User: The target is a RpiB/LacA/LacB family sugar-phosphate isomerase from an unclassified Spiroplasma, and the binder is an antibody Fv.

Target: MKIAIGALNVSKEYYEELVKFIEKELKLTVSSKFVDENIVKVNKKINSLLENKFVDLAVMIEPFGIASFMIGSKNKNVICAPACDELTAKMTKRHNNSNLLIIASAITGLEMAKQISKNFLTTPYDGGRHQVRVDMLKSLLEGE

Starting design: VH: EVQLEQSGAELMKPGASVKISCKATGYSITDYYMEWIKQRPGHSLEWIGEISLRNSYRYYNEKVKGKVTFTADASSNTAYMQLSSLTSEDSAVYYCARGENPFDYWGQGTTLTVSS VL: DIELTQSPATLSVTPGDSVSLSCRASQSIFDDLHWYQQKSHESPRLLIKYTSQLESGIPSRFSGSGSGTDFTLSINSVETEDFGVYFCQQSLVKPFTFGGGTKLDIK

How does the antibody sit?

Advisor: Numbering runs sequentially along each chain, with HC and LC marking the antibody's heavy and light chains. HC loop CDR-H2 lies by target Lys20, Glu23 and Thr29, while HC Tyr33 and Glu100 meet target Lys33. LC loop CDR-L3 runs along target Ser31 and Ser32, and CDR-L1 faces the target helix bearing Lys41, Lys44 and Lys45. All structures and changes in binding here come from computation, not experiment.

User: What does the mutation HC S56N do?

Advisor: The design ranks worse than the start, which is our reference until something beats it. In CDR-H2, Ser56 only grazes target Lys24, and Asn finds no lasting partner. LC Leu92 also loses its packing against target Lys45, but the contacts offer no clear cause.

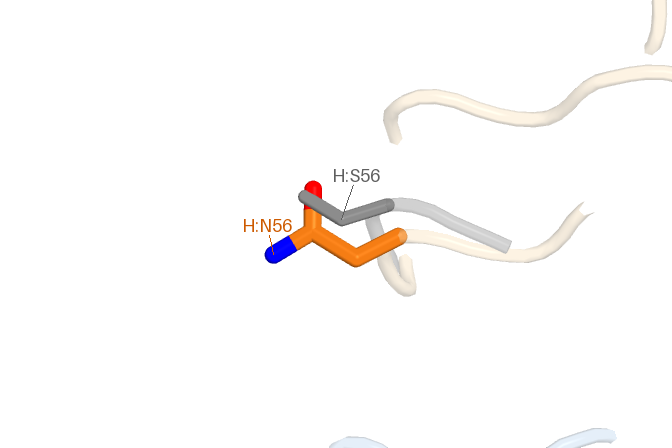
HC S56N is shown with the old side chain gray and the new one orange; target residues, otherwise blue, are too distant to appear. Only one of the repeated predictions is pictured each time, with dashes for its possible hydrogen bonds; only those that persist from model to model count as bonds in the text.

User: And threonine there, HC S56T?

Advisor: Predicted affinity is again lower. Thr gives up the slight touch on target Lys24, and the same LC Leu92 packing goes. Both replacements are bulkier than Ser, so the loop may prefer a small residue here.

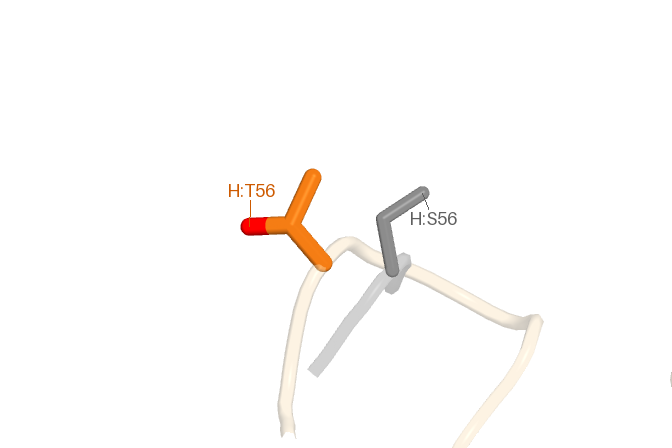
HC S56T is shown with no target residue near enough to draw.

User: How does LC K94N fare?

Advisor: It ranks far worse. Lys94 in CDR-L3 rests against target Ser31, and their backbones share a hydrogen bond, whereas Asn hardly reaches that serine. Losing this pairing seems to outweigh any relief from removing a positive charge near target Lys33.

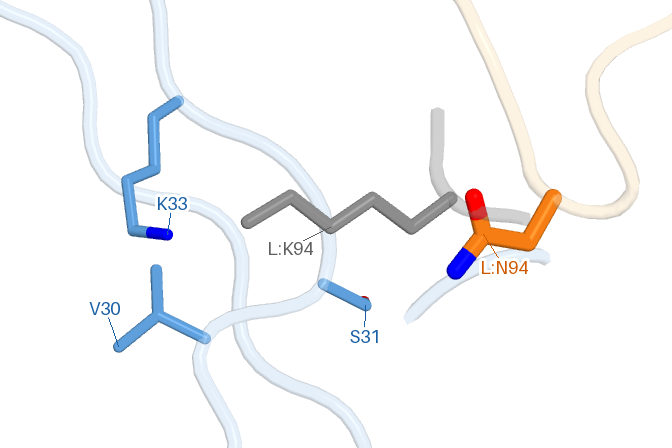
LC K94N appears with target Val30, Ser31 and Lys33.

User: What about HC E100G?

Advisor: The modelled interface deteriorates sharply. Glu100 in CDR-H3 forms a salt bridge with target Lys33, and with Gly the antibody cannot be placed reliably. Glycine removes the charge and can loosen a loop, and either could contribute.

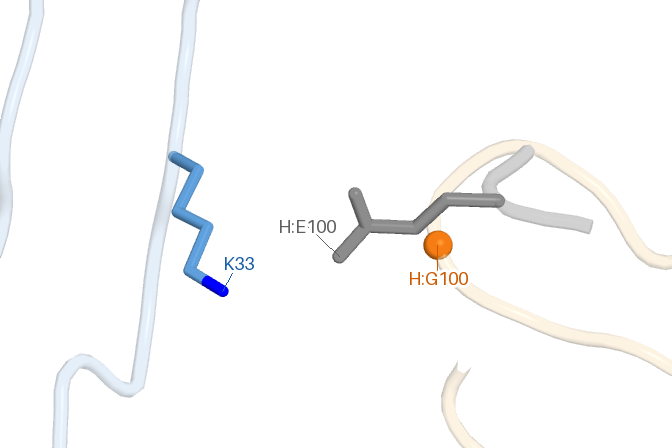
HC E100G is drawn with target Lys33.

User: Suppose HC N55D and LC F30I come together?

Advisor: Predicted affinity is much lower. HC Asn55 lies against target Lys20 and hydrogen-bonds to target Glu23, while Asp sets a negative charge beside that glutamate. In CDR-L1, Phe30 covers target Lys44, Lys45 and Ser48, but Ile misses the serine. The antibody also shifts. Repulsion and reduced packing are both plausible, and their effects cannot be separated.

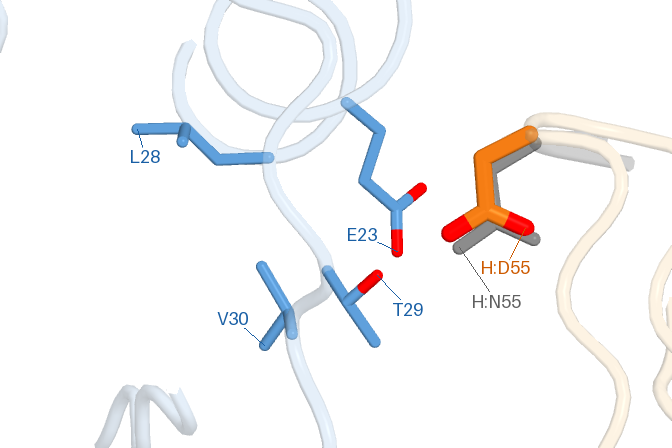
HC N55D appears with target Glu23, Leu28, Thr29 and Val30.

User: What happens with HC N55I alone?

Advisor: It ranks about level with the reference. Ile trades the contacts with target Lys20 and Glu23 for packing against target Glu16, and HC Tyr57 gains a hydrogen bond to the backbone of target Val30. The gains and losses may cancel, and Asn stays.

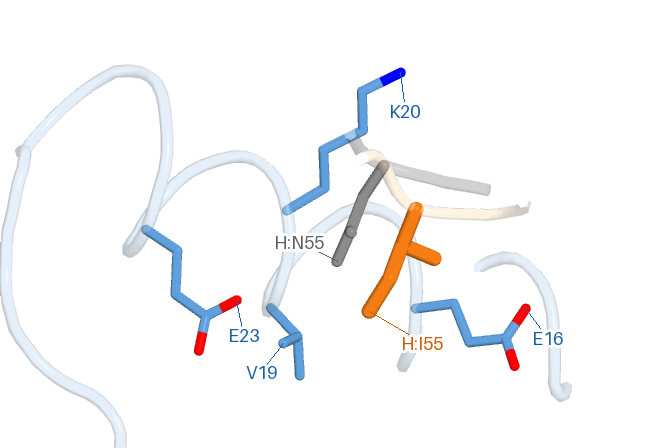
HC N55I is shown among target Glu16, Val19, Lys20 and Glu23.

User: And HC Y59F?

Advisor: This design ranks worse. Tyr59 in CDR-H2 leans on target Thr29, while Phe holds no stable contact, and LC Leu92 slips off target Lys45. The tyrosine hydroxyl may help position the ring, though no hydrogen bond to the target explains it.

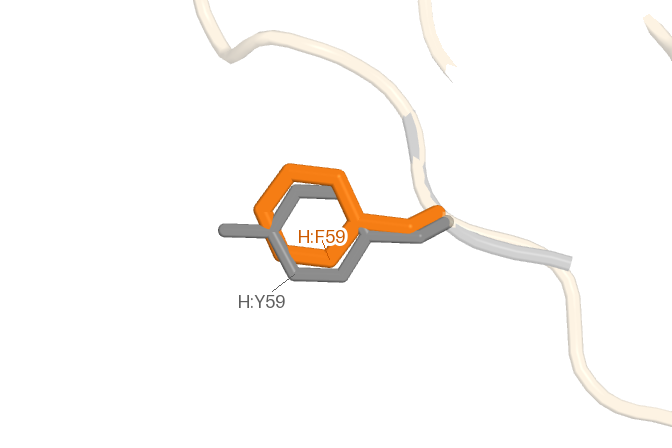
HC Y59F is drawn without target residues, as none is close enough.

User: What about LC F30L with LC D32E?

Advisor: The modelled interface deteriorates. Leu30 touches target Ser48 and Leu49, leaving the lysines that Phe covers, while Glu32, also in CDR-L1, keeps Asp's salt bridge to target Lys45. The antibody moves, breaking the links from HC Tyr33 to target Lys33 and from LC Asp31 to target Lys41. Either mutation could be responsible.

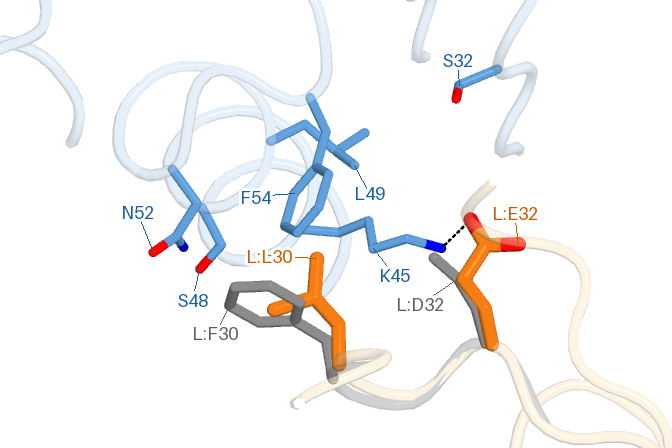
LC F30L and D32E appear with target residues including Lys45, Ser48 and Leu49.

User: How does HC N55R do?

Advisor: Predicted affinity is higher, and this design becomes the reference. Arg still rests against target Lys20 and turns Asn's hydrogen bond with target Glu23 into a salt bridge. LC Lys94 adds a hydrogen bond to the backbone of target Val30. The charge pairing probably outweighs the arginine's closeness to target Lys33.

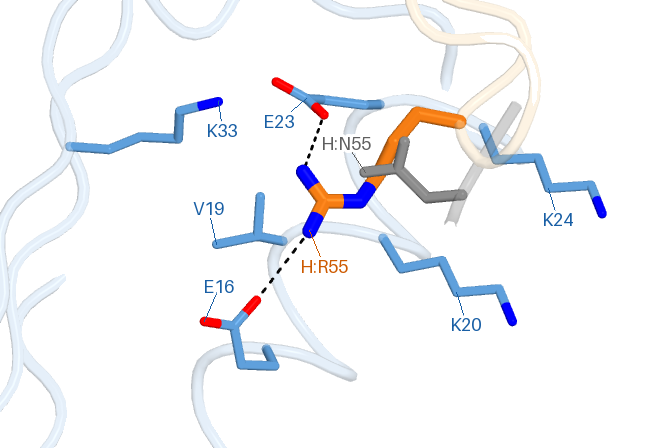
HC N55R is shown with target residues including Lys20, Glu23 and Lys33.

User: With HC Arg55 in place, what does LC L92N do?

Advisor: It ranks much worse. Leu92 in CDR-L3 nestles against target Lys45 and Leu49, and its backbone hydrogen-bonds to target Ser32. Asn makes only a backbone hydrogen bond to target Lys45, the antibody shifts, and LC Val93 leaves target Ser31. This spot appears to need a nonpolar side chain.

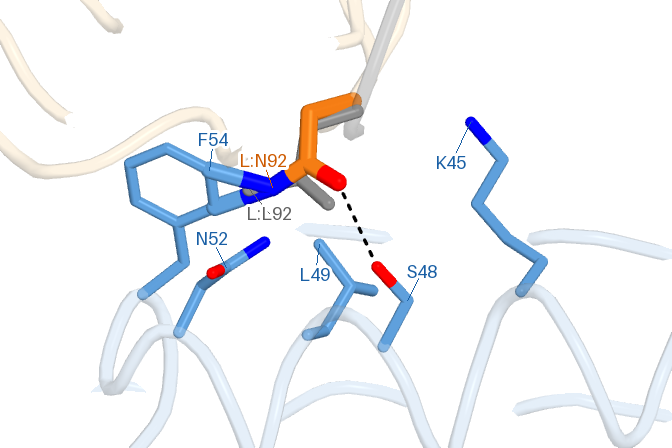
LC L92N appears with target residues including Lys45, Ser48 and Leu49.

User: And LC F30Q?

Advisor: Predicted affinity is far lower. Phe30 spreads across target Lys44, Lys45 and Ser48, but Gln yields no trustworthy arrangement of the complex. Lysines have long hydrocarbon stems, which likely suit a flat ring better than a polar amide.

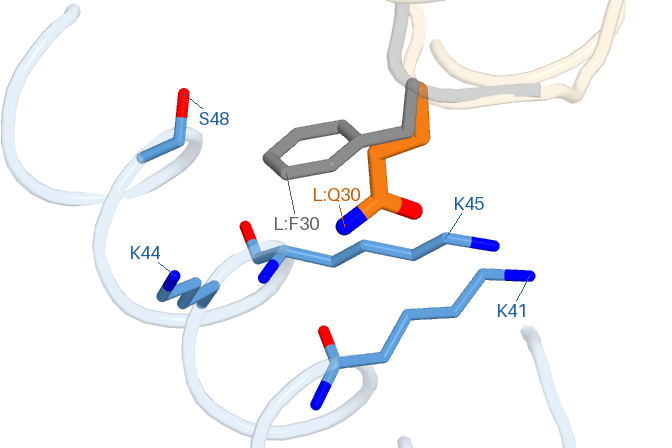
LC F30Q is overlaid on the earlier pose beside target Lys41, Lys44, Lys45 and Ser48.

User: What comes of LC Q27F?

Advisor: The modelled interface improves, making this the reference. Gln27 in CDR-L1 touches target Phe54, and Phe keeps that contact while reaching target Asn52. HC Arg55 also picks up target Val19. A hydrophobic neighbour plausibly suits the target's aromatic ring.

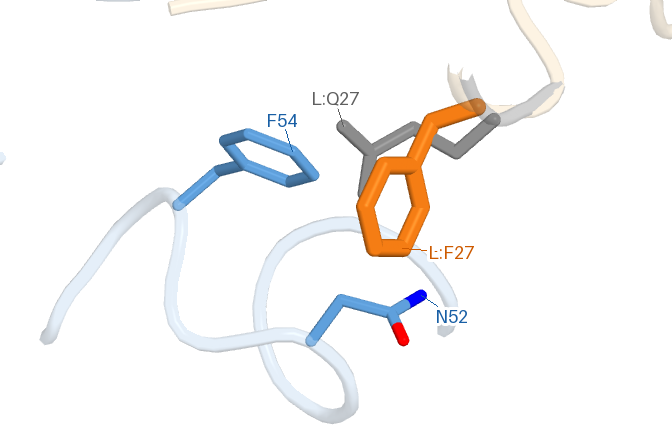
LC Q27F is drawn with target Asn52 and Phe54.

User: How does LC F30Q behave on this reference?

Advisor: Once more it ranks far worse. This time Gln can be placed, but it holds only target Lys45, losing Lys44 and Ser48. That supports the idea that the ring's broad coverage of the helix matters.

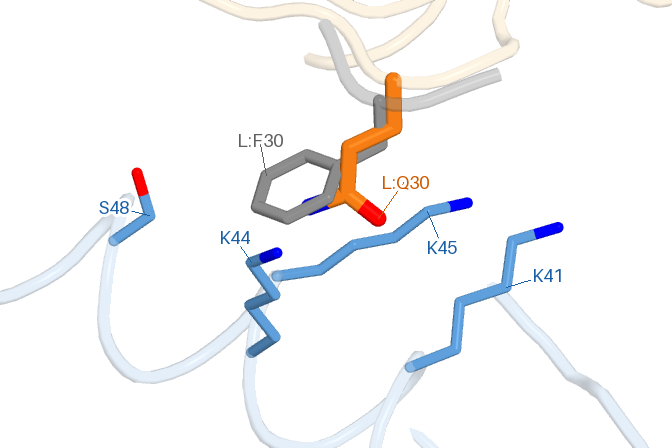
LC F30Q appears with target Lys41, Lys44, Lys45 and Ser48.

User: What about LC F27I?

Advisor: Predicted affinity is essentially unchanged, so Phe stays. Ile retains target Phe54 but not Asn52, and LC Asp31 loses a salt bridge to target Lys45. Hydrophobic contact with target Phe54 seems to count for more than having a ring.

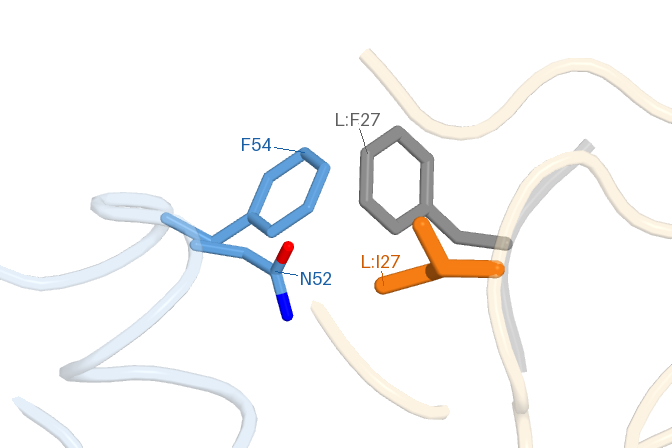
LC F27I is shown beside target Asn52 and Phe54.

User: And LC V93Q?

Advisor: The design ranks worse. Val93 in CDR-L3 fits among target Ser31, Ser32, Leu49 and Phe54. Gln adds a hydrogen bond to the backbone of target Phe54 but loses Ser32 and Leu49, and LC Ile2 parts from that phenylalanine. The new bond apparently cannot repay the lost packing.

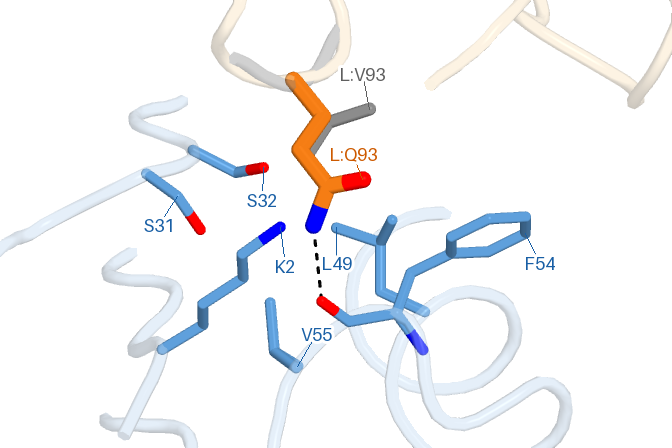
LC V93Q appears with target residues including Ser31, Ser32, Leu49 and Phe54.

User: What do HC R54E and HC D104E do together?

Advisor: The design ranks better, and both mutations pass into the reference. Arg54 in CDR-H2 merely brushes target Lys20 and Lys24, whereas Glu forms a salt bridge with Lys20. In CDR-H3, neither Asp104 nor Glu104 engages the target consistently. Packing is lost between HC Arg55 and target Val19, and between LC Phe27 and target Asn52. The charge reversal is a plausible explanation, but neither mutation is tested alone.

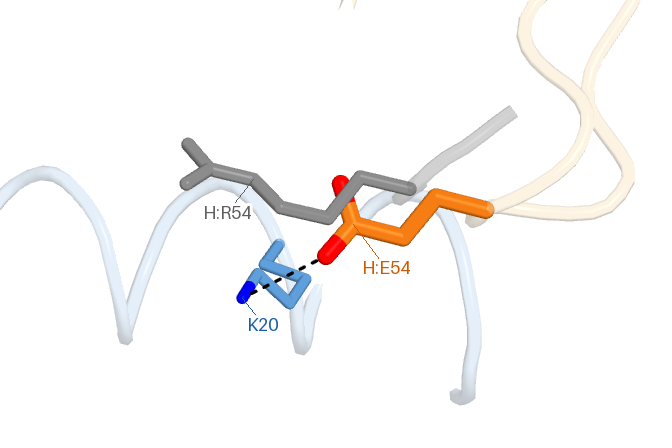
HC R54E is drawn with target Lys20.

User: Which design is best overall?

Advisor: The one carrying HC R54E, N55R and D104E with LC Q27F. It ranks far better than the start, and its interface is predicted with confidence.

Its sequence: VH: EVQLEQSGAELMKPGASVKISCKATGYSITDYYMEWIKQRPGHSLEWIGEISLERSYRYYNEKVKGKVTFTADASSNTAYMQLSSLTSEDSAVYYCARGENPFEYWGQGTTLTVSS VL: DIELTQSPATLSVTPGDSVSLSCRASFSIFDDLHWYQQKSHESPRLLIKYTSQLESGIPSRFSGSGSGTDFTLSINSVETEDFGVYFCQQSLVKPFTFGGGTKLDIK

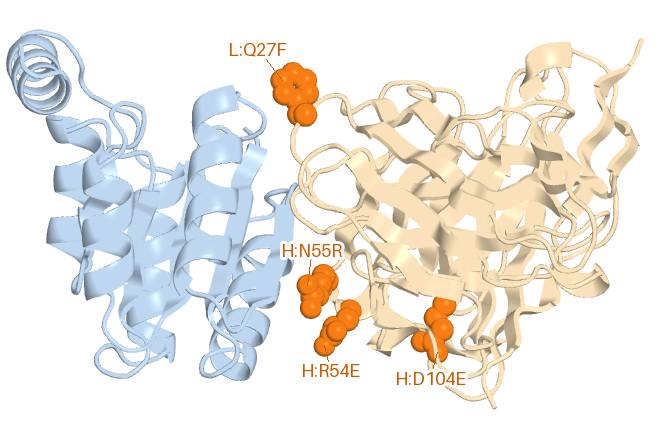
The whole complex shows the target in pale blue and the binder in pale orange, with side chains that differ from the start as orange spheres.

User: What does this target want from a binder?

Advisor: The predictions favor nonpolar packing from the LC: Phe30 across target Lys44, Lys45 and Ser48, Leu92 and Val93 around target Leu49, and Phe or Ile at 27 against target Phe54. They also favor keeping LC Lys94 along target Ser31.

On the HC, they favor complementary charges: Glu100 for target Lys33, Arg55 for target Glu23 and, less certainly, Glu54 for target Lys20, with HC Ser56 and Tyr59 retained. They weigh against polar amides at LC 30, 92 and 93, glycine at HC 100 and, probably, a negative charge facing target Glu23.